How do you grip a protein surface where long, positively charged arginines sit beside exposed hydrophobic side chains? Covering the oily parts is generally favorable, but taking water away from a charge has a cost unless a polar partner replaces it. That is the problem posed by this site on AcrR, a DNA-binding transcriptional repressor from Actinomycetes.

The target sequence is: MGRWEPGARERLARAALDLYVERGFDETSVGDIAARAGVTERTFFRHFADKREVLFQGSAVLQQRVVDAIAAADHRLTPLQIMITVMRETQDYFPDHDFVAARQAAIDRNTSLRERELLKLATMRAAAADALRARGVDDLSADLAADAGVSLFHQGFQRWVAGAAPDLVSGIDDAASALRGLTA

The starting design, a helical minibinder of 92 residues, is: MAEFERLMLIHQIRFAIDLYERLFGAGQPDATPASERALAEFRRRGERFIEELERAPPEEFERIGQRFQGLYDDLQDALGVSDDEFVRRARQ

This is the structural model for those sequences.
């Protein structure tokens, strides 16, 4: 149960999301977001580099947590088992389902936001692979385990958002089970 | 959870330090020795807040964040830059 005290950063994130839903991403300016949140444009830029980043707040922190968890993982786990375990632990970093679903809907309707999401996932894959290599995992295994782990996360996340799974962990477990079936 | 909150606060401090150095640092035509000293002081004190956060129990996070906000305000006063000029540079 991770709960943040509402503040300027959080008001900006909510304001941006509401405006993206109401008007569209391209039609929403930084000034619009700041005004809706009851803050100045200066305050916006103190928290975010641009209006895309508002929907990706915390991605750098989540990535660092994944990297740290890979480094700390039980040495008896296979690289893929490490990735599945670590990705299941990310459940605690996401807000409630309604917010996550609204955020995903806004991303899915806008090409620039979809591109940003894909880049964040690619960056996560690279960081995870590097963390696995730092543990002594060979290059091919590190790349494949990171790719598979991030893909299982993404599939689990999409299932959770769509209501096909009750939470992220269940969604990841469904995806992992499906992957095992593909190799049988 | 508390560890995510710690990491988020640390990230915010690093973002602020990097932002102000980019916008007002030595590479800017209007940088002065005074503004460079203010930025150096901001980095130094911000880094001490990060060290404090690394050791702090979760009940201290709000207090440390409020003290960092005060440092932010002190920097704005020292730089004397208008909101319009700040926003103009940040958009670049």
């Amino acid at each position: 149960m991770g709960r943040w005290e509402p503040g300027a950063r959080e008001r900006l994130a909510r304001a941006a999301l509401d405006l993206y839903v109401e008007r569209g991403f391209d039609e929403t300016s930084v000034g619009d977001i700041a005004a809706r949140a009851g803050v100045t444009e200066r305050t916006f830029f103190r928290h975010f580099a641009d209006k895309r980043e508002v929907l990706f707040q915390g991605s750098a922190v989540l990535q660092q947590r994944v990297v740290d968890a890979i480094a700390a993982a039980d040495h008896r786990l296979t690289p893929l088992q490490i990735m599945i375990t670590v990705m299941r632990e990310t459940q605690d970093y996401f807000p409630d389902h309604d917010f996550v679903a609204a955020r995903q809907a806004a991303i899915d309707r806008n090409t620039s936001l979809r591109e940003r999401e894909l880049l964040k996932l690619a960056t996560m894959r690279a960081a995870a692979a590097d963390a696995l290599r730092a543990r002594g995992v060979d290059d091919l295994s590190a790349d494949l385990a990171a790719d598979a782990g991030v893909s299982l996360f993404h599939q689990g996340f999409q299932r959770w958002v769509a209501g096909a799974a009750p939470d992220l962990v269940s969604g990841i477990d469904d995806a992992a089970s499906a992957l095992r079936g593909l190799t049988a | 959870m508390a560890e995510f909150e710690r990491l988020m606060l640390i990230h915010q401090i690093r973002f602020a330090i990097d932002l102000y150095e980019r916008l007002f640092g030595a590479g800017q035509p209007d940088a002065t020795p005074a503004s460079e000293r203010a930025l150096a002081e901001f980095r130094r004190r911000g880094e001490r807040f990060i060290e404090e956060l690394e050791r702090a129990p979760p009940e201290e996070f709000e207090r440390i964040g409020q003290r960092f906000q005060g440092l932010y305000d002190d920097l704005q006063d020292a730089l004397g830059v208008s909101d319009d000029e700040f926003v103009r540079r940040a958009r670049q």

All structures and binding effects here are computed, not measured in a lab. Each candidate is built on the best design so far, called the reference, and compared with it.

We begin with H11M+R91T. The binder's H11, on helix 1, rests against target V61, while its R91, on helix 4, forms a salt bridge with target E41 and leans on F45. Is it true that these swaps would impair recognition? It is: predicted recognition is worse. Both new side chains keep their packing partners, but the salt bridge disappears. Losing touch with E41 is a plausible cause, though H11M may contribute.

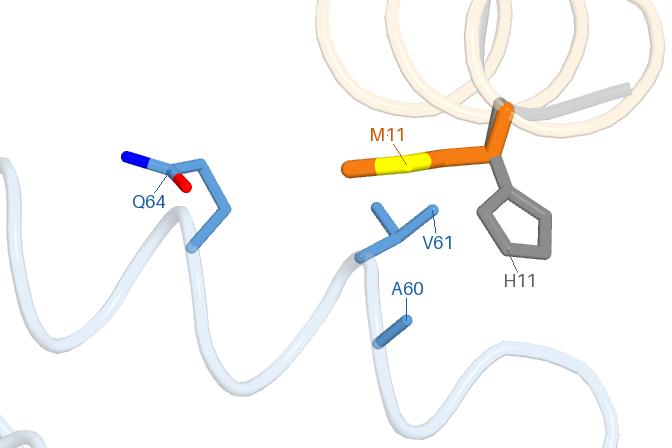
H11M near target A60, V61 and Q64, with the old side chain in gray, the new one in orange and target residues in blue. Only one of the repeated predictions is pictured each time, with dashes for its possible hydrogen bonds; the text goes by what most predictions agree on, which may be fewer bonds.

The binder's V87 nestles among target E41, R42 and F45, one turn from R91 and its salt bridge. Does V87K+R91H make a better binder? No, it is predicted to be a far poorer one, with no reliable bound arrangement. Lysine may bring an unwelcome charge close to target R42 while histidine weakens the link to E41, but the effects cannot be separated.

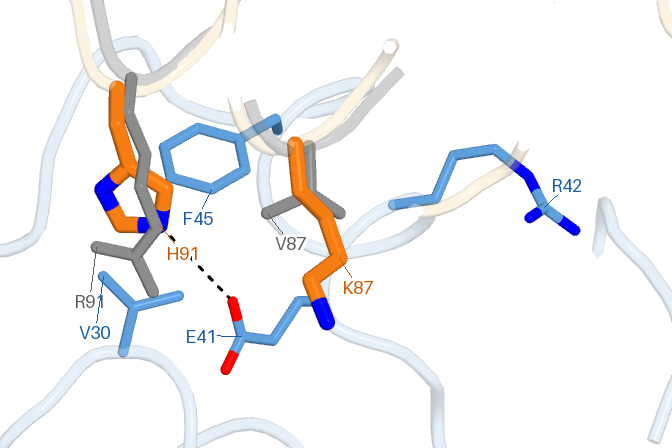
V87K+R91H beside target V30, E41, R42 and F45.

At the binder's tip, M1 only grazes target D92. Does M1W reduce affinity? No, computed affinity seems steady. Tryptophan reaches target P95, and binder Q12 and F15 pick up contacts too, without a clear benefit. Packing at a loose chain end may be worth little, and the swap is not kept.

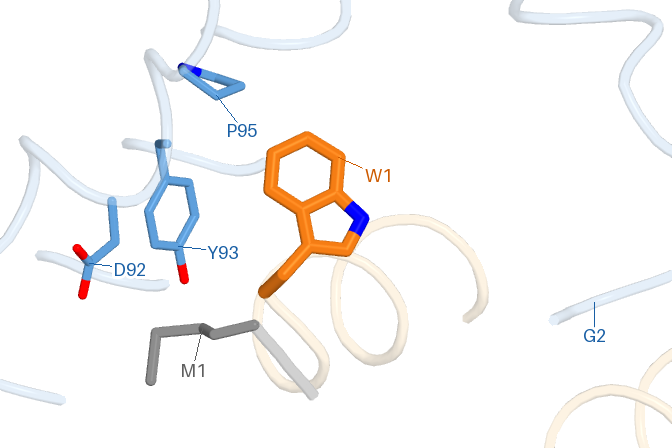
M1W with target G2, D92, Y93 and P95.

L7Q+R91Y replaces a helix 1 leucine lying on target V61, along with the arginine that meets target E41 and F45. Would recognition suffer? No, it holds steady in the prediction. Glutamine still touches V61, and tyrosine lies against F45 while hydrogen bonding to E41. This suggests that a neutral polar partner can stand in for the salt bridge. The reference is unchanged.

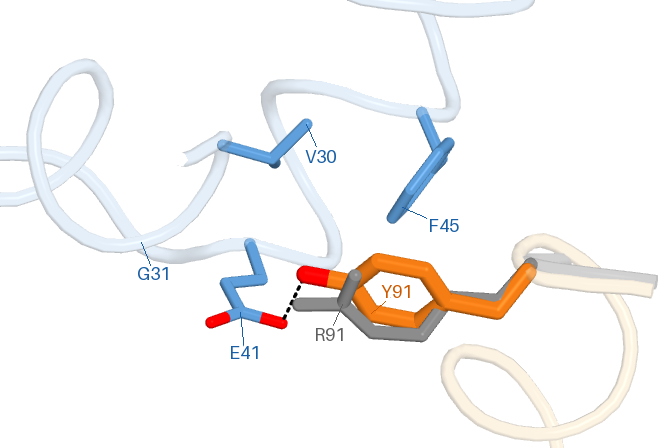
R91Y with target V30, G31, E41 and F45.

Binder F4, on helix 1, touches target V61 and Y93, and binder F86, on helix 4, lies along target R42 and R46. Is F4A+F86V the better binder? No, it is expected to be much poorer, and no convincing complex emerges. Shrinking both rings probably removes support from separate parts of the interface, although either loss could dominate.

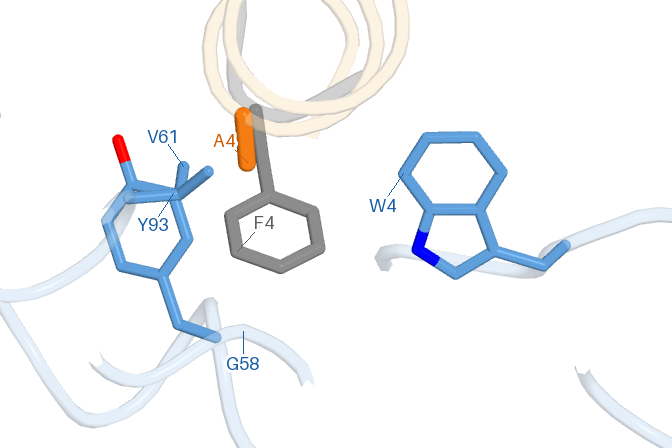
F4A, laid onto the reference pose, with target W4, G58, V61 and Y93.

Does F86W, which enlarges the ring lying on target R42 and R46, reduce affinity? No, modelled affinity is about the same. Tryptophan keeps both partners and adds target F45, while binder D83 stops packing against R42. There appears to be room for a bigger aromatic but little reward, so phenylalanine stays.

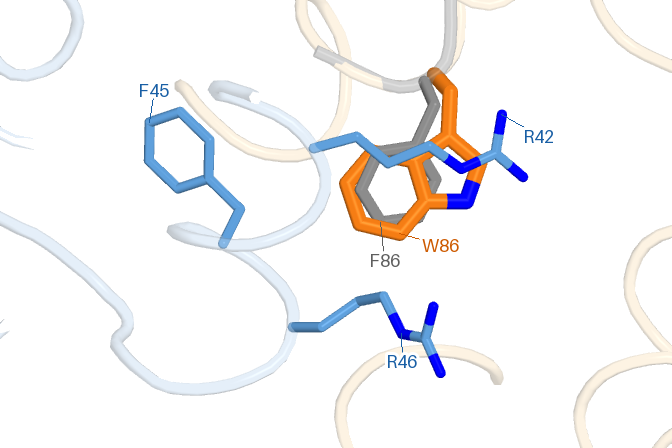
F86W against target R42, F45 and R46.

On helix 1, the binder's F15 sits against target R46, H47 and F48. Is it true that F15T would impair recognition? Yes, and the predicted loss is large. The candidate cannot be placed on the target with confidence. Since this swap comes alone, it points directly to F15, whose broad ring probably covers a surface that small, polar threonine cannot.

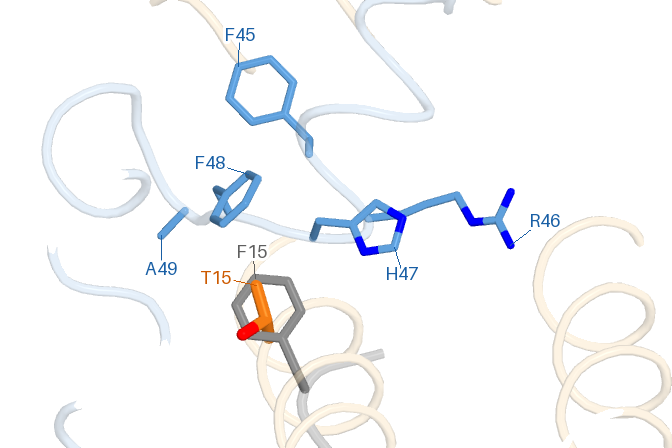
F15T beside the target stretch from F45 to A49.

E5F+F15N removes that same ring from target R46, H47 and F48 and adds one at binder E5, which has no consistent target contact. Is this version a better binder? No, it is predicted to be far poorer, again without a dependable pose. The missing F15 ring is the likely cause, and a phenylalanine earlier in the helix does not rescue the candidate.

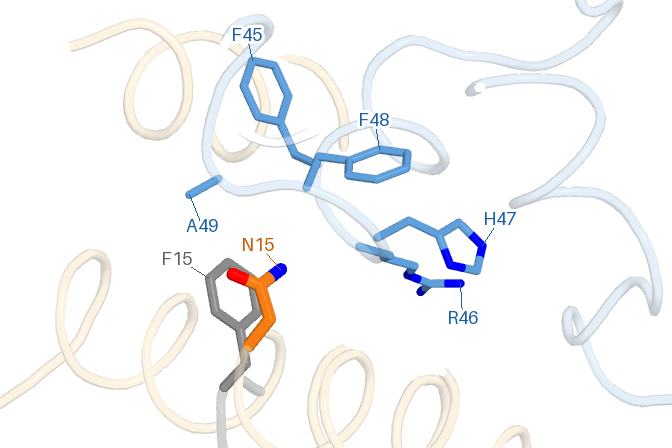
F15N with target F45, R46, H47, F48 and A49.

The binder's Y72, on helix 3, presses against target R46. Does Y72L reduce affinity? No, predicted affinity increases, and this candidate becomes the reference. Leucine still touches R46, and binder Q76 gains a hydrogen bond to it. A compact, nonpolar side chain may cushion the arginine's hydrocarbon stem while letting polar neighbors reach its charged tip.

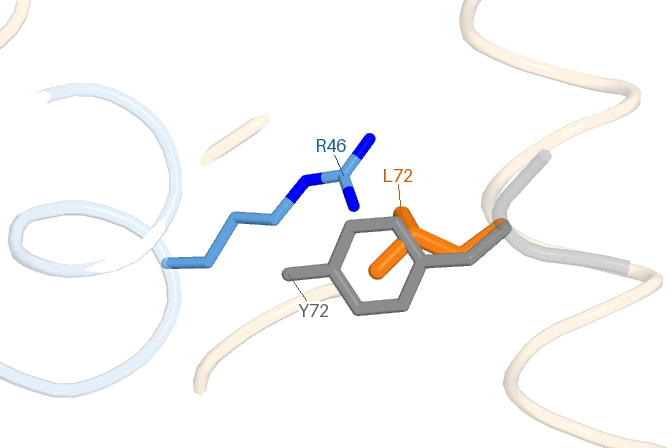
Y72L next to target R46.

Target W4 is brushed by binder L9, on helix 1, and contacted more fully by binder Q69, on helix 3. Would L9M+Q69K impair recognition? Yes, computed recognition declines. The W4 contacts persist, but target R46 loses its hydrogen bonds to binder Y20 and Q76 and its salt bridge to binder D73. The lysine's positive charge may unsettle that network, though it is not tested alone.

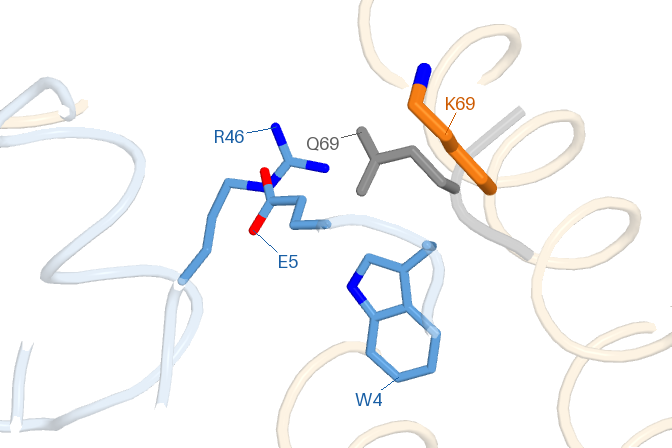
Q69K with target W4, E5 and R46.

L9Y+F42A changes the leucine that skims target W4 and a helix 2 phenylalanine with no lasting target contact. Is the result a better binder? Yes, it is predicted to be better, and both swaps join Y72L in the reference. Binder Y9 only grazes target R9, and binder A42 stays out of the interface.

The gains appear along helix 1, where E5 forms a salt bridge with target R9, F4 reaches target L62 and M8 meets target Q57. The helices may settle differently, but the swapped residues' own contacts do not explain the result, and neither can take sole credit.

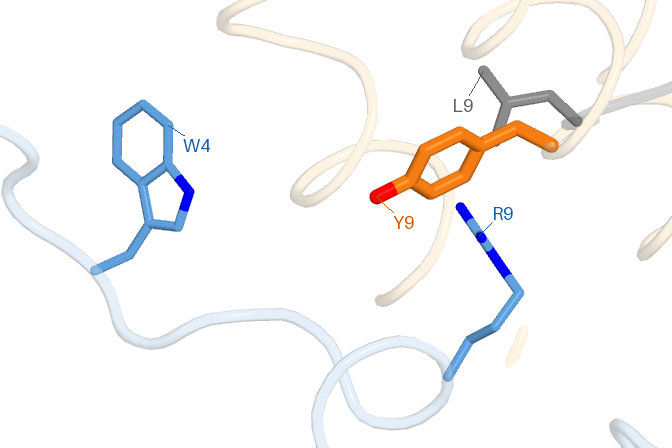
L9Y near target W4 and R9.

The binder's M8 now lies among target R9, Q57, G58 and V61, while its A90, on helix 4, touches target F45. Does M8F+A90E reduce affinity? Yes, modelled affinity falls. Target R9 loses both its contact with position 8 and its salt bridge to binder E5, and binder F86 comes off target R46. A rigid ring may fit less well than flexible methionine, or glutamate may be a poor neighbor for F45, which it still touches.

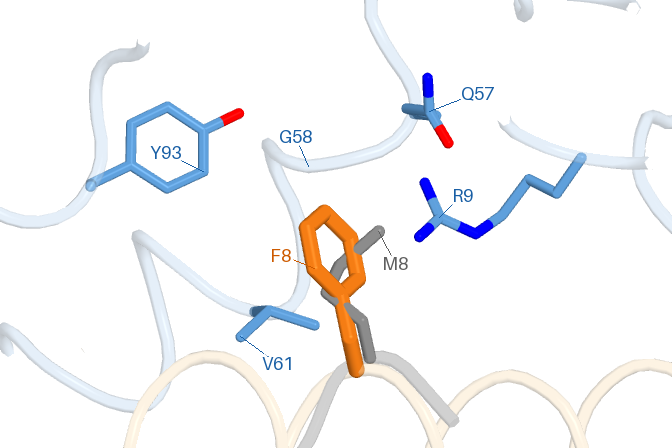
M8F among target R9, Q57, G58, V61 and Y93.

E3K+A90S reverses a helix 1 charge at the fringe of target R65 and adds a hydroxyl to the alanine on target F45. Is it true that recognition would be impaired? No, predicted recognition is level, and the reference stands. Lysine finds no steady partner, serine stays on F45, and binder F4 slips off target L62. Serine is probably small enough to pass for alanine here.

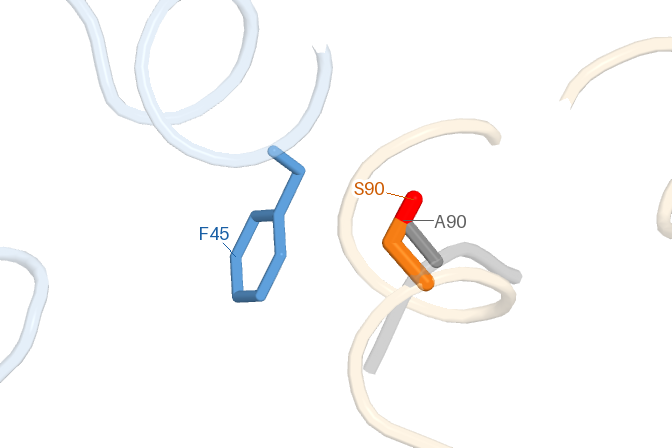
A90S against target F45.

The binder's L72 holds target R46 through side-chain packing and a backbone hydrogen bond. Does L72H give a better binder? No, the prediction is for a far poorer one. Histidine still touches R46, but the hydrogen bond goes, as do the helix 1 contacts of F4 with target L62, E5 with target R9 and M8 with target Q57. A polar ring here seems to disturb how the whole binder sits.

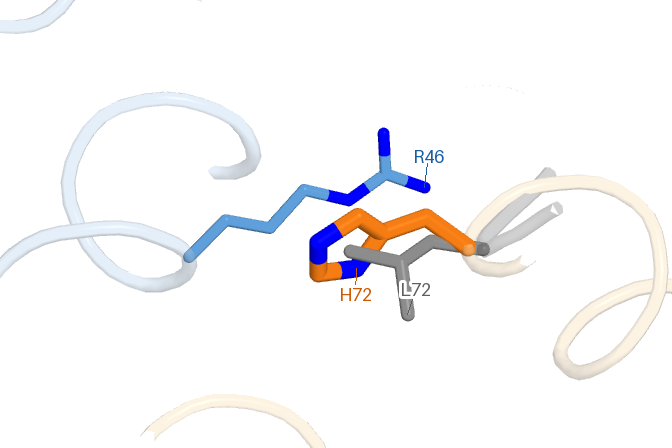
L72H next to target R46.

One turn away, binder Q69 hydrogen bonds to target R46 in the current reference. Does Q69T reduce affinity? No, computed affinity hardly moves, so the swap is left behind. The shorter threonine scarcely reaches R46. That bond appears dispensable, perhaps because the arginine has other polar partners.

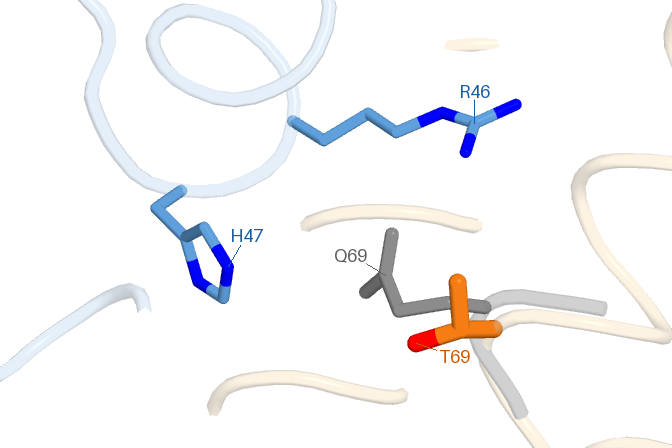
Q69T with target R46 and H47.

Binder F4 now spreads across target G58, V61, L62 and Y93. Would F4Y impair recognition? No, recognition is expected to stay much the same. Tyrosine keeps V61 and Y93 but gives up the others, and binder L7 parts from target R65. An aromatic ring on those retained partners may be enough. The reference keeps F4.

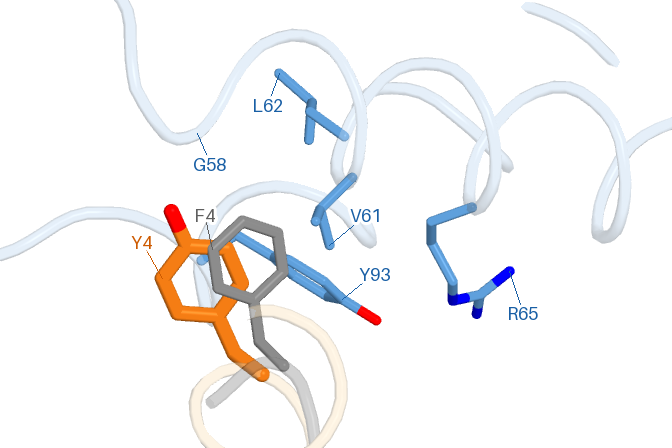
F4Y among target G58, V61, L62, R65 and Y93.

Binder F15 covers the target from R46 to A49, and binder D73, on helix 3, forms salt bridges with target R42 and R46. Is F15L+D73W a better binder than the reference? No, it is predicted to be much poorer, with no trustworthy pose to inspect. Leucine may be an inadequate substitute for the ring, and tryptophan puts bulk where a complementary charge was. Either or both could be responsible.

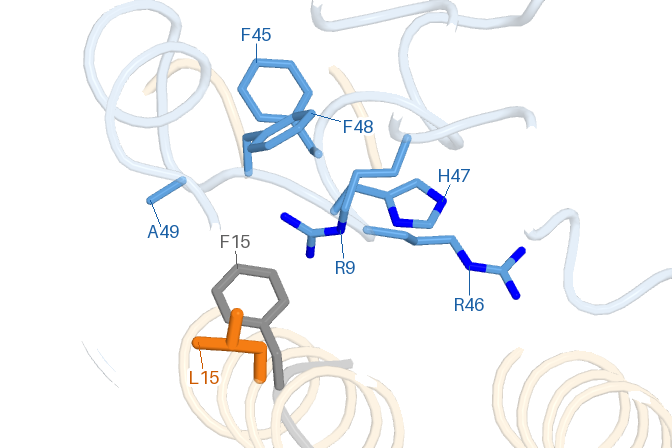
F15L with target R9 and the stretch from F45 to A49.

On helix 1, Q12 leans on target R9 and hydrogen bonds to target H47. Does Q12L+L72Y, which also replaces the leucine holding target R46, reduce affinity? Yes, predicted affinity drops sharply. Both positions still pack against the target but lose their hydrogen bonds. The links from binder E5, M8 and Q69 to target R9, Q57 and R46, respectively, also vanish. Tyrosine has already fared worse than leucine at position 72, and removing the polar partner of H47 may add to the cost.

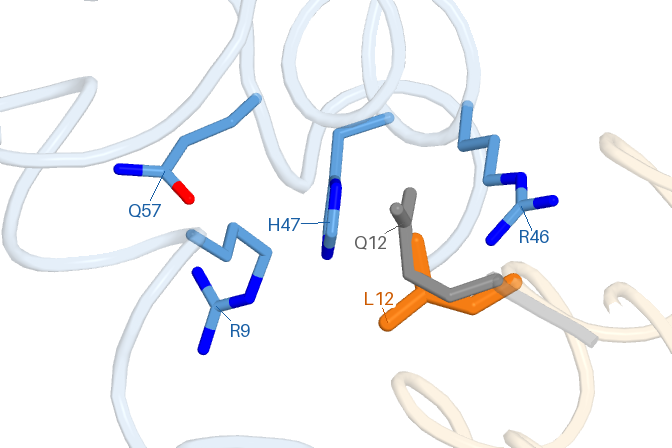
Q12L with target R9, R46, H47 and Q57.

The best design in the series is therefore L9Y+F42A+Y72L, which is predicted to bind far better than the start and has a confidently modelled interface.

Its sequence is: MAEFERLMYIHQIRFAIDLYERLFGAGQPDATPASERALAEARRRGERFIEELERAPPEEFERIGQRFQGLLDDLQDALGVSDDEFVRRARQ

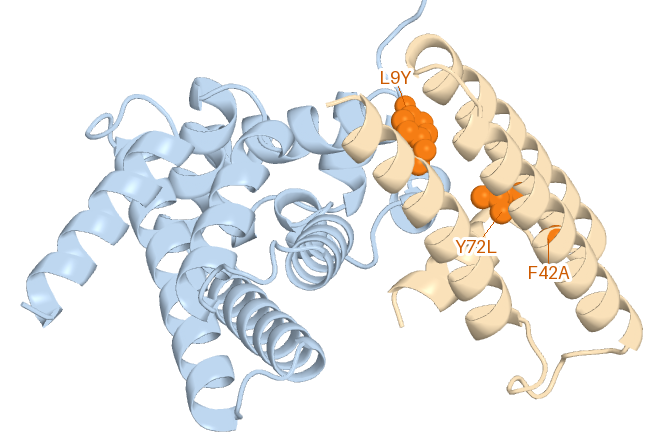
The final complex, with the target in pale blue, the binder in pale orange and the side chains of L9Y+F42A+Y72L as orange spheres.

What does this target want from a binder? The predictions favor hydrophobic packing around its R46, with polar partners for the charge. The clearest preferences on the binder are phenylalanine at 15, covering target R46 through A49, and leucine over tyrosine or histidine at 72. Around them, binder Y20, D73 and Q76 meet R46, while binder D73 and D83 pair with target R42.

On either side, the favored designs keep aromatic rings at binder positions 4 and 86, with some freedom in which ring. Helix 1 also offers M8 to the target patch around V61, E5 to target R9 and Q12 to target H47. Helix 4 meets target F45 with V87, a small residue at 90, and a residue at 91 that can also bond to target E41. Binder Y9 and A42 are favored as a pair, apparently indirectly.

The predictions argue against removing the ring at binder position 15 or placing a polar ring at 72. More tentatively, since the evidence comes from paired swaps, they discourage shrinking the aromatics at 4 and 86 together, adding positive charge at 69 or 87, and giving up the polar side chains at 12 and 73.